User: The target is nucleoside triphosphate pyrophosphohydrolase from Halorubellus.

Target sequence: MTDDDTQNSDTAGRSAASDTADEYVGAYDKLVRDDVPAVVRADGNRPVTRRVDGGEYERYLAAKLVEEAREYADAVETEGSGANDGSDSDESDDVLDELADVHAVLDAIVDESAFSQDDVDAREREKATDRGRFVDGVVLERIDAGE

Starting binder: SDEDEEIFRSFIFLYSSAEKAAIRLMEFRAKAASDSSDPEKKKKEELRLMKKLERRFSRLRNLVERYRSQLSEEAFDRYEDFEAIYNRLKASAQ

Expert: All structures and effects on binding described here are computed, not measured.

User: What does E19→Q/I23→V do to the binder? E19 forms a salt bridge with target K30, and I23 rests against target V36.

Expert: The pair is predicted to be tolerated, with no clear gain, so the starting design remains the reference for comparison. Q19 only grazes target K30, V23 still meets target V36, and binder F13 gains contact with target E71. The salt bridge appears dispensable here.

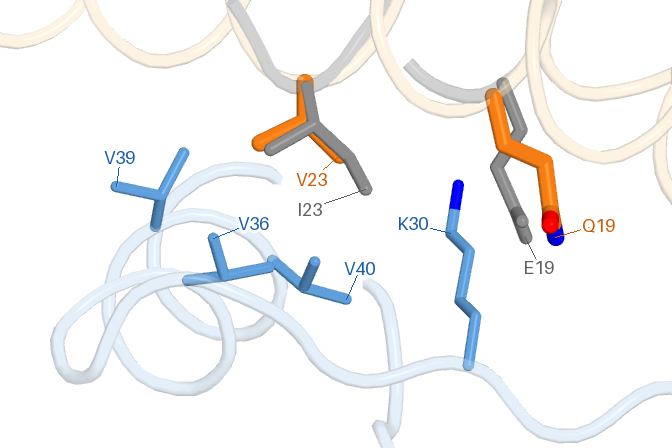
E19→Q/I23→V near target K30 and V36, with old side chains gray, new ones orange and target residues blue. The close-ups each come from a single predicted structure, whose polar contacts are dashed; a bond that most other predictions lack is treated as absent in the text.

User: What about E45→L/R59→E/R78→Y? E45 lies near the like charges of target D93 and D97, R59 pairs with target D74, and R78 touches target Y28.

Expert: This mutant is predicted to be advantageous and becomes the reference. L45 and E59 make no lasting target contact, while Y78 lies against target Y28. Binder R56 trades target E98 for D74, and binder I85 leaves target N45. Relief of charge repulsion and aromatic packing may both help, but neither is isolated.

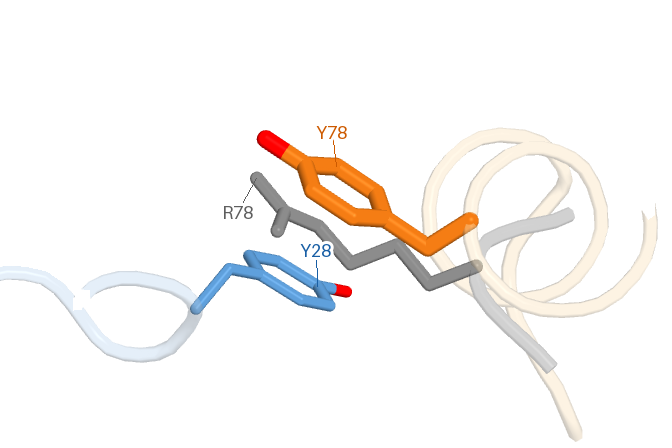
R78→Y beside target Y28.

User: And E19→I/I23→V/R88→L? E19 and I23 meet target K30 and V36, while R88, on helix 3, bonds to the side chain and backbone of target D43.

Expert: It is predicted to be severely damaging, and no reliable binding arrangement emerges. Since V23 was tolerated earlier, suspicion falls on isoleucine facing target K30 or on the lost bonds to target D43.

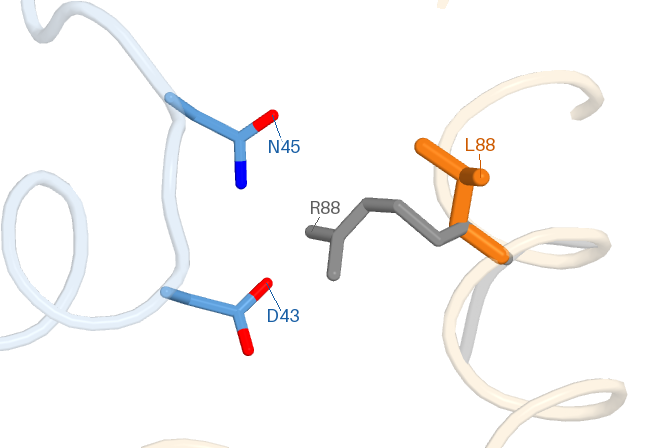
R88→L overlaid on the reference pose, near target D43 and N45.

User: How does I23→A/R56→Q fare? I23 covers target V36, and R56, on helix 2, forms salt bridges with target E71 and D74.

Expert: The prediction is strongly damaging, with the binder's placement uncertain. Alanine probably covers the hydrophobic patch poorly, and glutamine removes a charge suited to the acidic surface. Either could dominate.

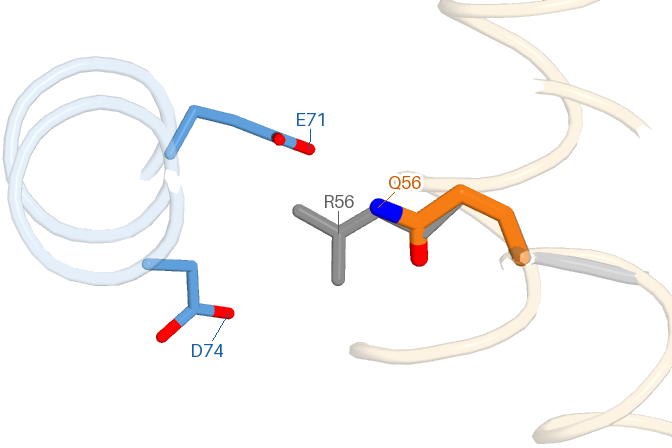
R56→Q overlaid on the reference pose, near target E71 and D74.

User: What happens with M26→I/E74→W? M26 sits against target V40 and D43, and binder E74 against target Y28.

Expert: Together they are predicted to be damaging. I26 touches target V39 and D43, W74 moves to target E23, Y24 and V25, and binder K20 loses contact with target E71. The new packing may not make up for leaving target V40 and Y28.

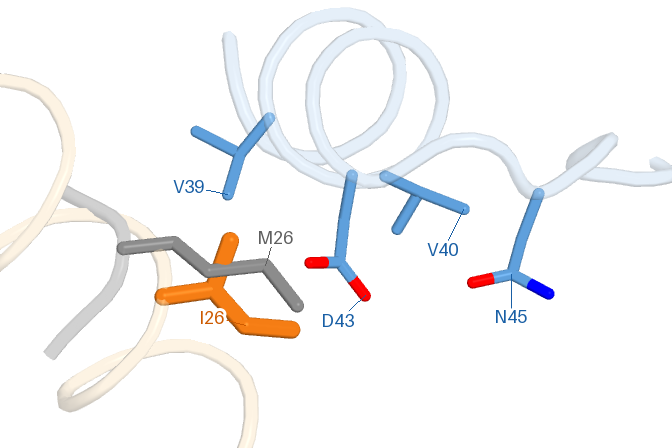
M26→I among target V39, V40 and D43.

User: Consider S16→R/M26→R/R55→L. S16 hydrogen-bonds to target K30 and E67, M26 contacts target V40 and D43, and R55 just brushes target T78.

Expert: This combination is predicted to be highly damaging and yields no dependable complex. Plausibly, R16 crowds and repels target K30, while R26 brings charge onto a partly hydrophobic patch.

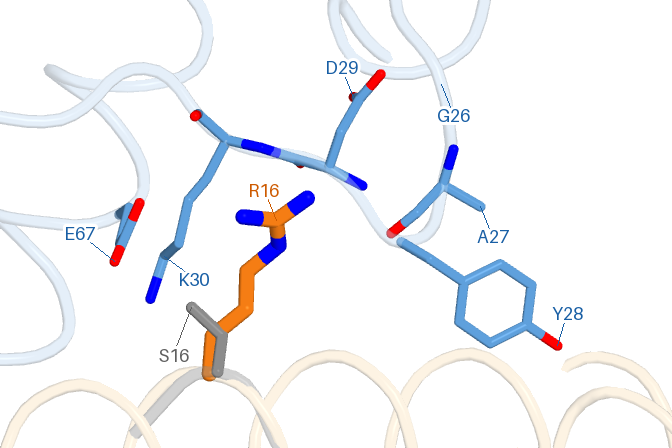
S16→R overlaid on the reference pose, near target Y28, K30 and E67.

User: What of F8→V/K51→H/K52→H? F8 lies on target A27 and Y28, K51 grazes target D85, and K52 touches target D94 and pairs with target E98.

Expert: These are predicted to be severely damaging. None of the new residues holds a target contact, the binder shifts, and its R56 loses the salt bridge to target E71. Valine likely lacks the ring's reach, and mostly neutral histidine is a poor stand-in for lysine.

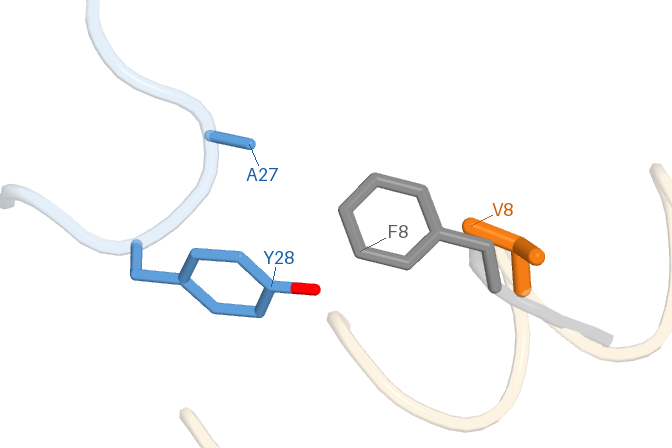
F8→V beside target A27 and Y28.

User: And M26→K/E27→K/L89→A? M26 meets target V40 and D43, E27 leans on target V39, and L89 scarcely reaches target D43.

Expert: A strongly damaging effect is predicted, and the binder cannot be placed reliably. Lysines may suit this valine-rich patch poorly despite the target's overall acidity, though no contacts are available to confirm that.

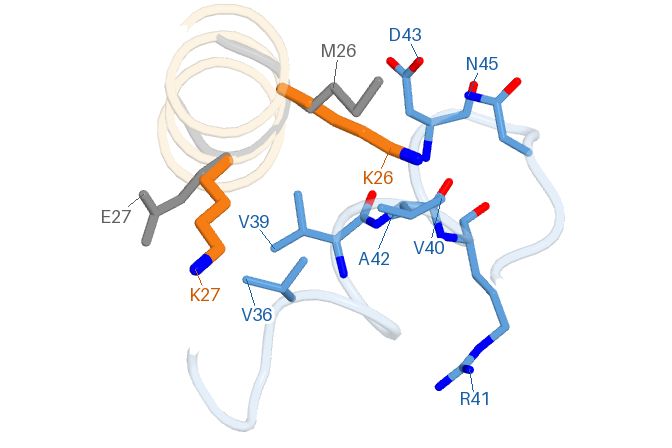
M26→K/E27→K overlaid on the reference pose, near target V39, V40 and D43.

User: How about K20→G/I23→P/E74→S? K20 forms salt bridges with target E68, E98 and D101, I23 touches target V36, and E74 touches target Y28.

Expert: The mutant is predicted to be severely damaging, with no well-defined complex. Glycine cannot engage the acidic cluster, and both glycine and proline probably destabilize the binder's helix 1.

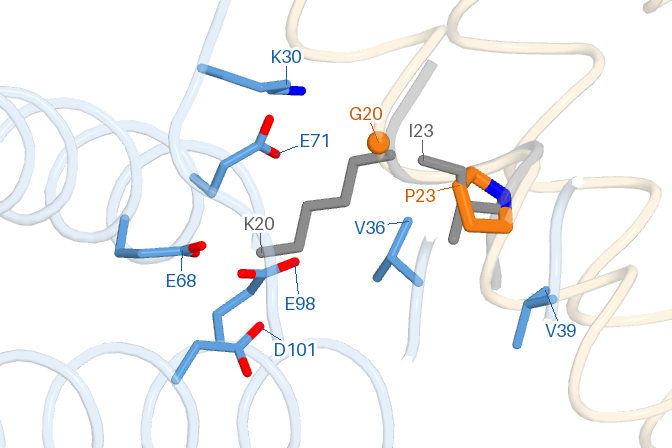
K20→G/I23→P overlaid on the reference pose, near target V36, E68, E98 and D101.

User: What does Y15→R/R48→V do? Y15 lightly touches target Y28, and R48 pairs with target D93 and D94.

Expert: It is predicted to be highly damaging. R15 lies against target Y28 and hydrogen-bonds to its backbone, but V48 has no stable partner. The binder shifts, separating its F8 from target A27 and its Y78 from target Y28. Losing a charged anchor on helix 2 may outweigh the new bond.

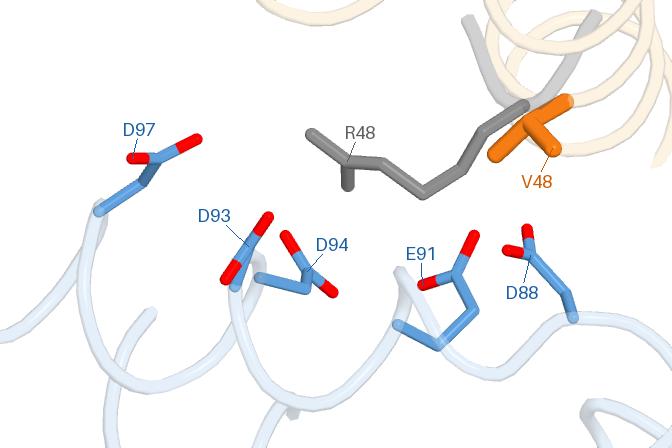
R48→V near target D93, D94 and D97.

User: And F8→Y/R56→Y? F8 rests on target A27 and Y28, and R56 pairs with target E71 and D74.

Expert: The tyrosines are predicted to be damaging. Y8 only skims those partners, while Y56 contacts target D74 and hydrogen-bonds to it. Binder K20 and R55 gain salt bridges to target E71 and D74, respectively, apparently too little to offset looser packing and lost charge.

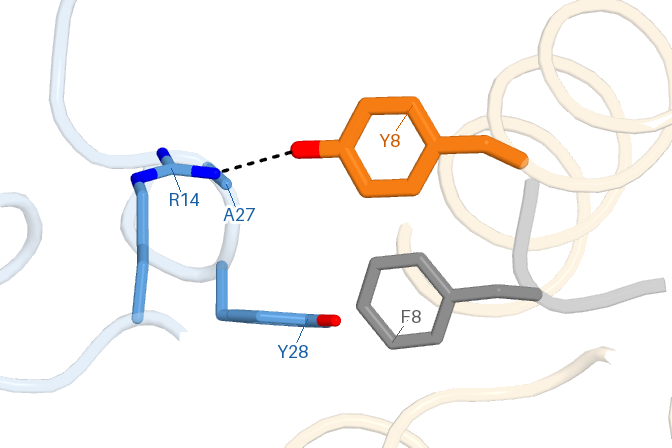
F8→Y near target A27 and Y28.

User: What about F11→H/S16→N, both on helix 1? F11 hardly reaches target Y28, and S16 hydrogen-bonds to target K30 and E67.

Expert: Predicted to be advantageous, this pair is carried into the new reference. H11 packs against target Y28 and hydrogen-bonds to it, while N16 keeps a bond to target K30. Binder F13 replaces K20 against target E71, and binder Y15 settles onto target Y28. Closer engagement of that tyrosine is a plausible cause, although the substitutions are not tested apart.

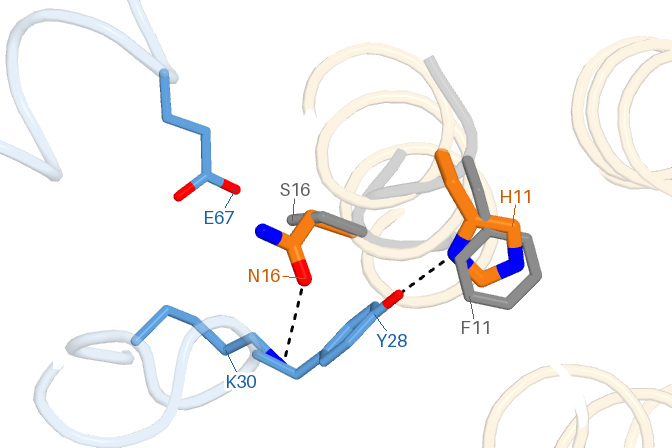
F11→H/S16→N near target Y28, K30 and E67.

User: How does H11→L/K44→H compare? H11 has that bond to target Y28, and K44 has no regular target partner.

Expert: This change is predicted to be damaging. L11 merely grazes target Y28. Binder N16 gains packing with target K30 and binder R24 a salt bridge to target D101, but binder E5 nears the like-charged target E23. Leucine's inability to replace the histidine's hydrogen bond probably contributes.

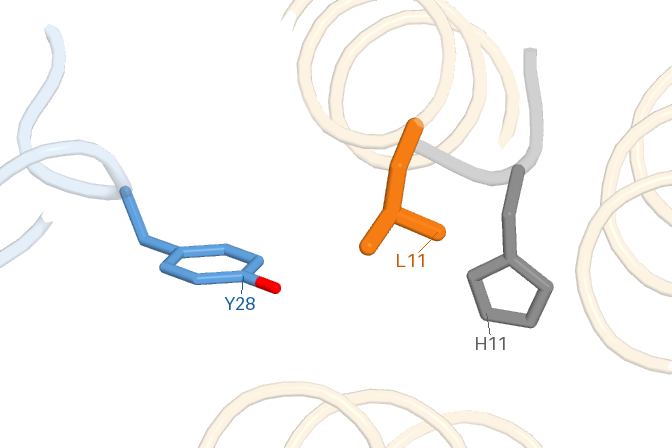
H11→L beside target Y28.

User: Consider K44→E/K52→I/R56→Q. K44 lacks a steady partner, K52 pairs with target E98, and R56 with target E71 and D74.

Expert: These substitutions are predicted to be strongly damaging. I52 and Q56 only brush target D94 and D74, respectively. Binder N16 gains packing with target K30, but binder K51 and R88 lose salt bridges to target D85 and D43. Helix 2 likely needs its positive charge to face so many carboxylates.

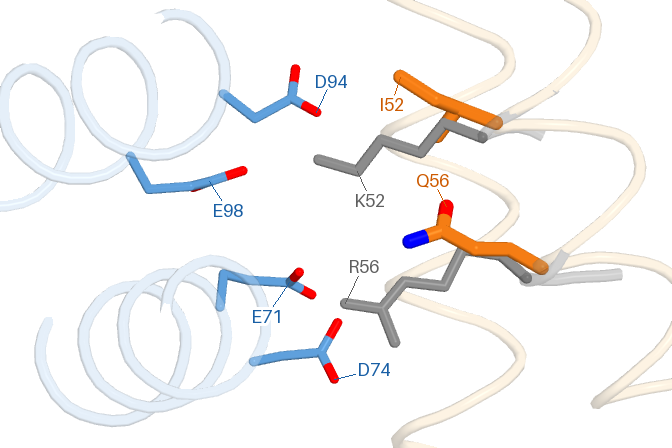
K52→I/R56→Q near target E71, D74, D94 and E98.

User: What happens with F13→Y/A30→L? F13 lies across target R70, E71 and D74, while A30 has no consistent target contact.

Expert: The result is predicted to be advantageous, making this the reference. Y13 keeps contact with target R70, and L30 reaches target A42. Binder R48 gains packing with target D93, and binder R55 pairs with target D74, while binder K51 and R56 lose bridges to target D85 and E71. Leucine may extend the hydrophobic contact along helix 1, though tyrosine could also contribute.

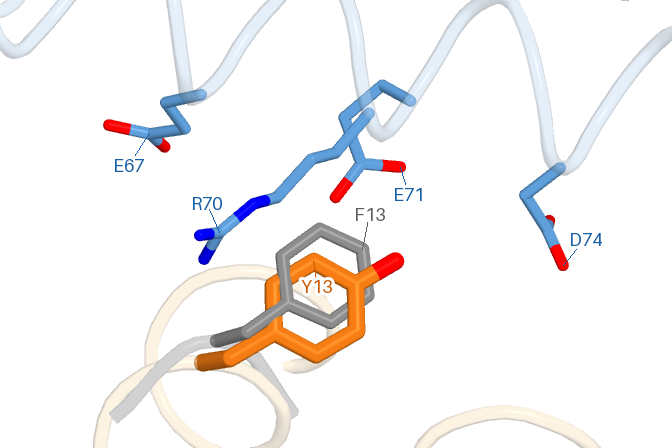
F13→Y near target R70, E71 and D74.

User: And R24→F/K44→R/K52→G? R24 skims target D97, K44 has no stable contact, and K52 pairs with target E98.

Expert: That mutant is predicted to be severely damaging, leaving the binder without a trustworthy placement. Glycine removes a salt bridge and may loosen helix 2. This fits the other K52 replacements, although each comes with additional substitutions.

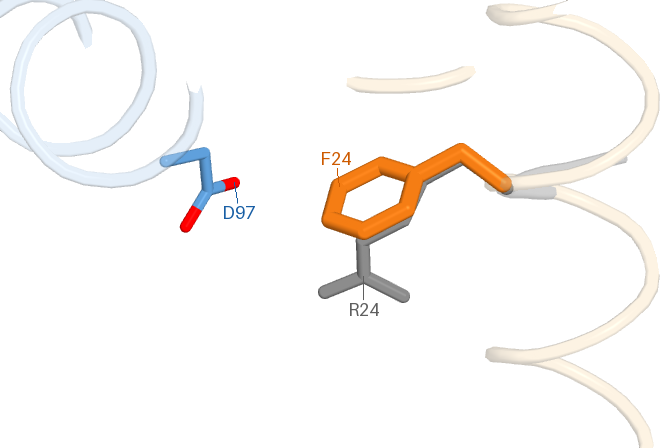
R24→F overlaid on the reference pose, near target D97.

User: Which design comes out best overall?

Expert: The one carrying F11→H/F13→Y/S16→N/A30→L/E45→L/R59→E/R78→Y. Together these are predicted to be highly advantageous over the start, with a confidently modelled interface.

Final binder: SDEDEEIFRSHIYLYNSAEKAAIRLMEFRLKAASDSSDPEKKKKLELRLMKKLERRFSELRNLVERYRSQLSEEAFDYYEDFEAIYNRLKASAQ

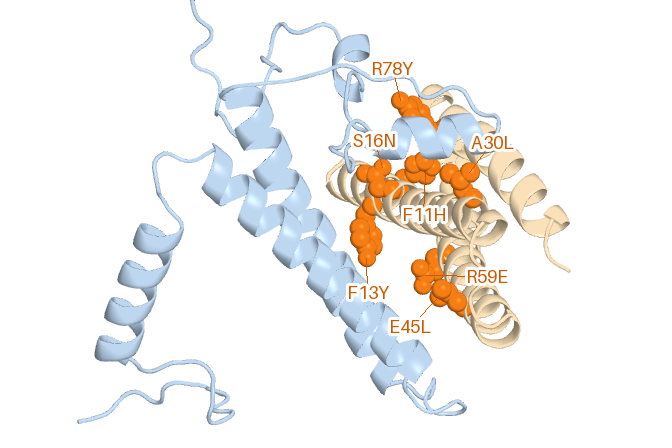
The final complex, with the target pale blue, the binder pale orange and the substituted side chains as orange spheres.

User: What does this target want from a binder?

Expert: The predictions favor positive side chains facing its acidic surface: binder K20 at target E68, E98 and D101, binder R48 at target D94 and D97, binder K52 at target E98, binder R55 and R56 at target D74, and binder R88 at target D43.

Around target Y28 they favor rings, namely binder F8, Y15, Y78 and the hydrogen-bonding H11. A compact polar residue such as binder N16 suits target K30, and hydrophobic binder I23, M26 and L30 suit target V36, V40 and A42, with valine tolerated at position 23.

They disfavor stripping the binder's K20, R48, K52 or R56 of charge, putting basic residues at its positions 16 and 26, shrinking F8, and placing glycine or proline in its interface helices. Because every mutant combines substitutions, these preferences for individual positions remain inferences.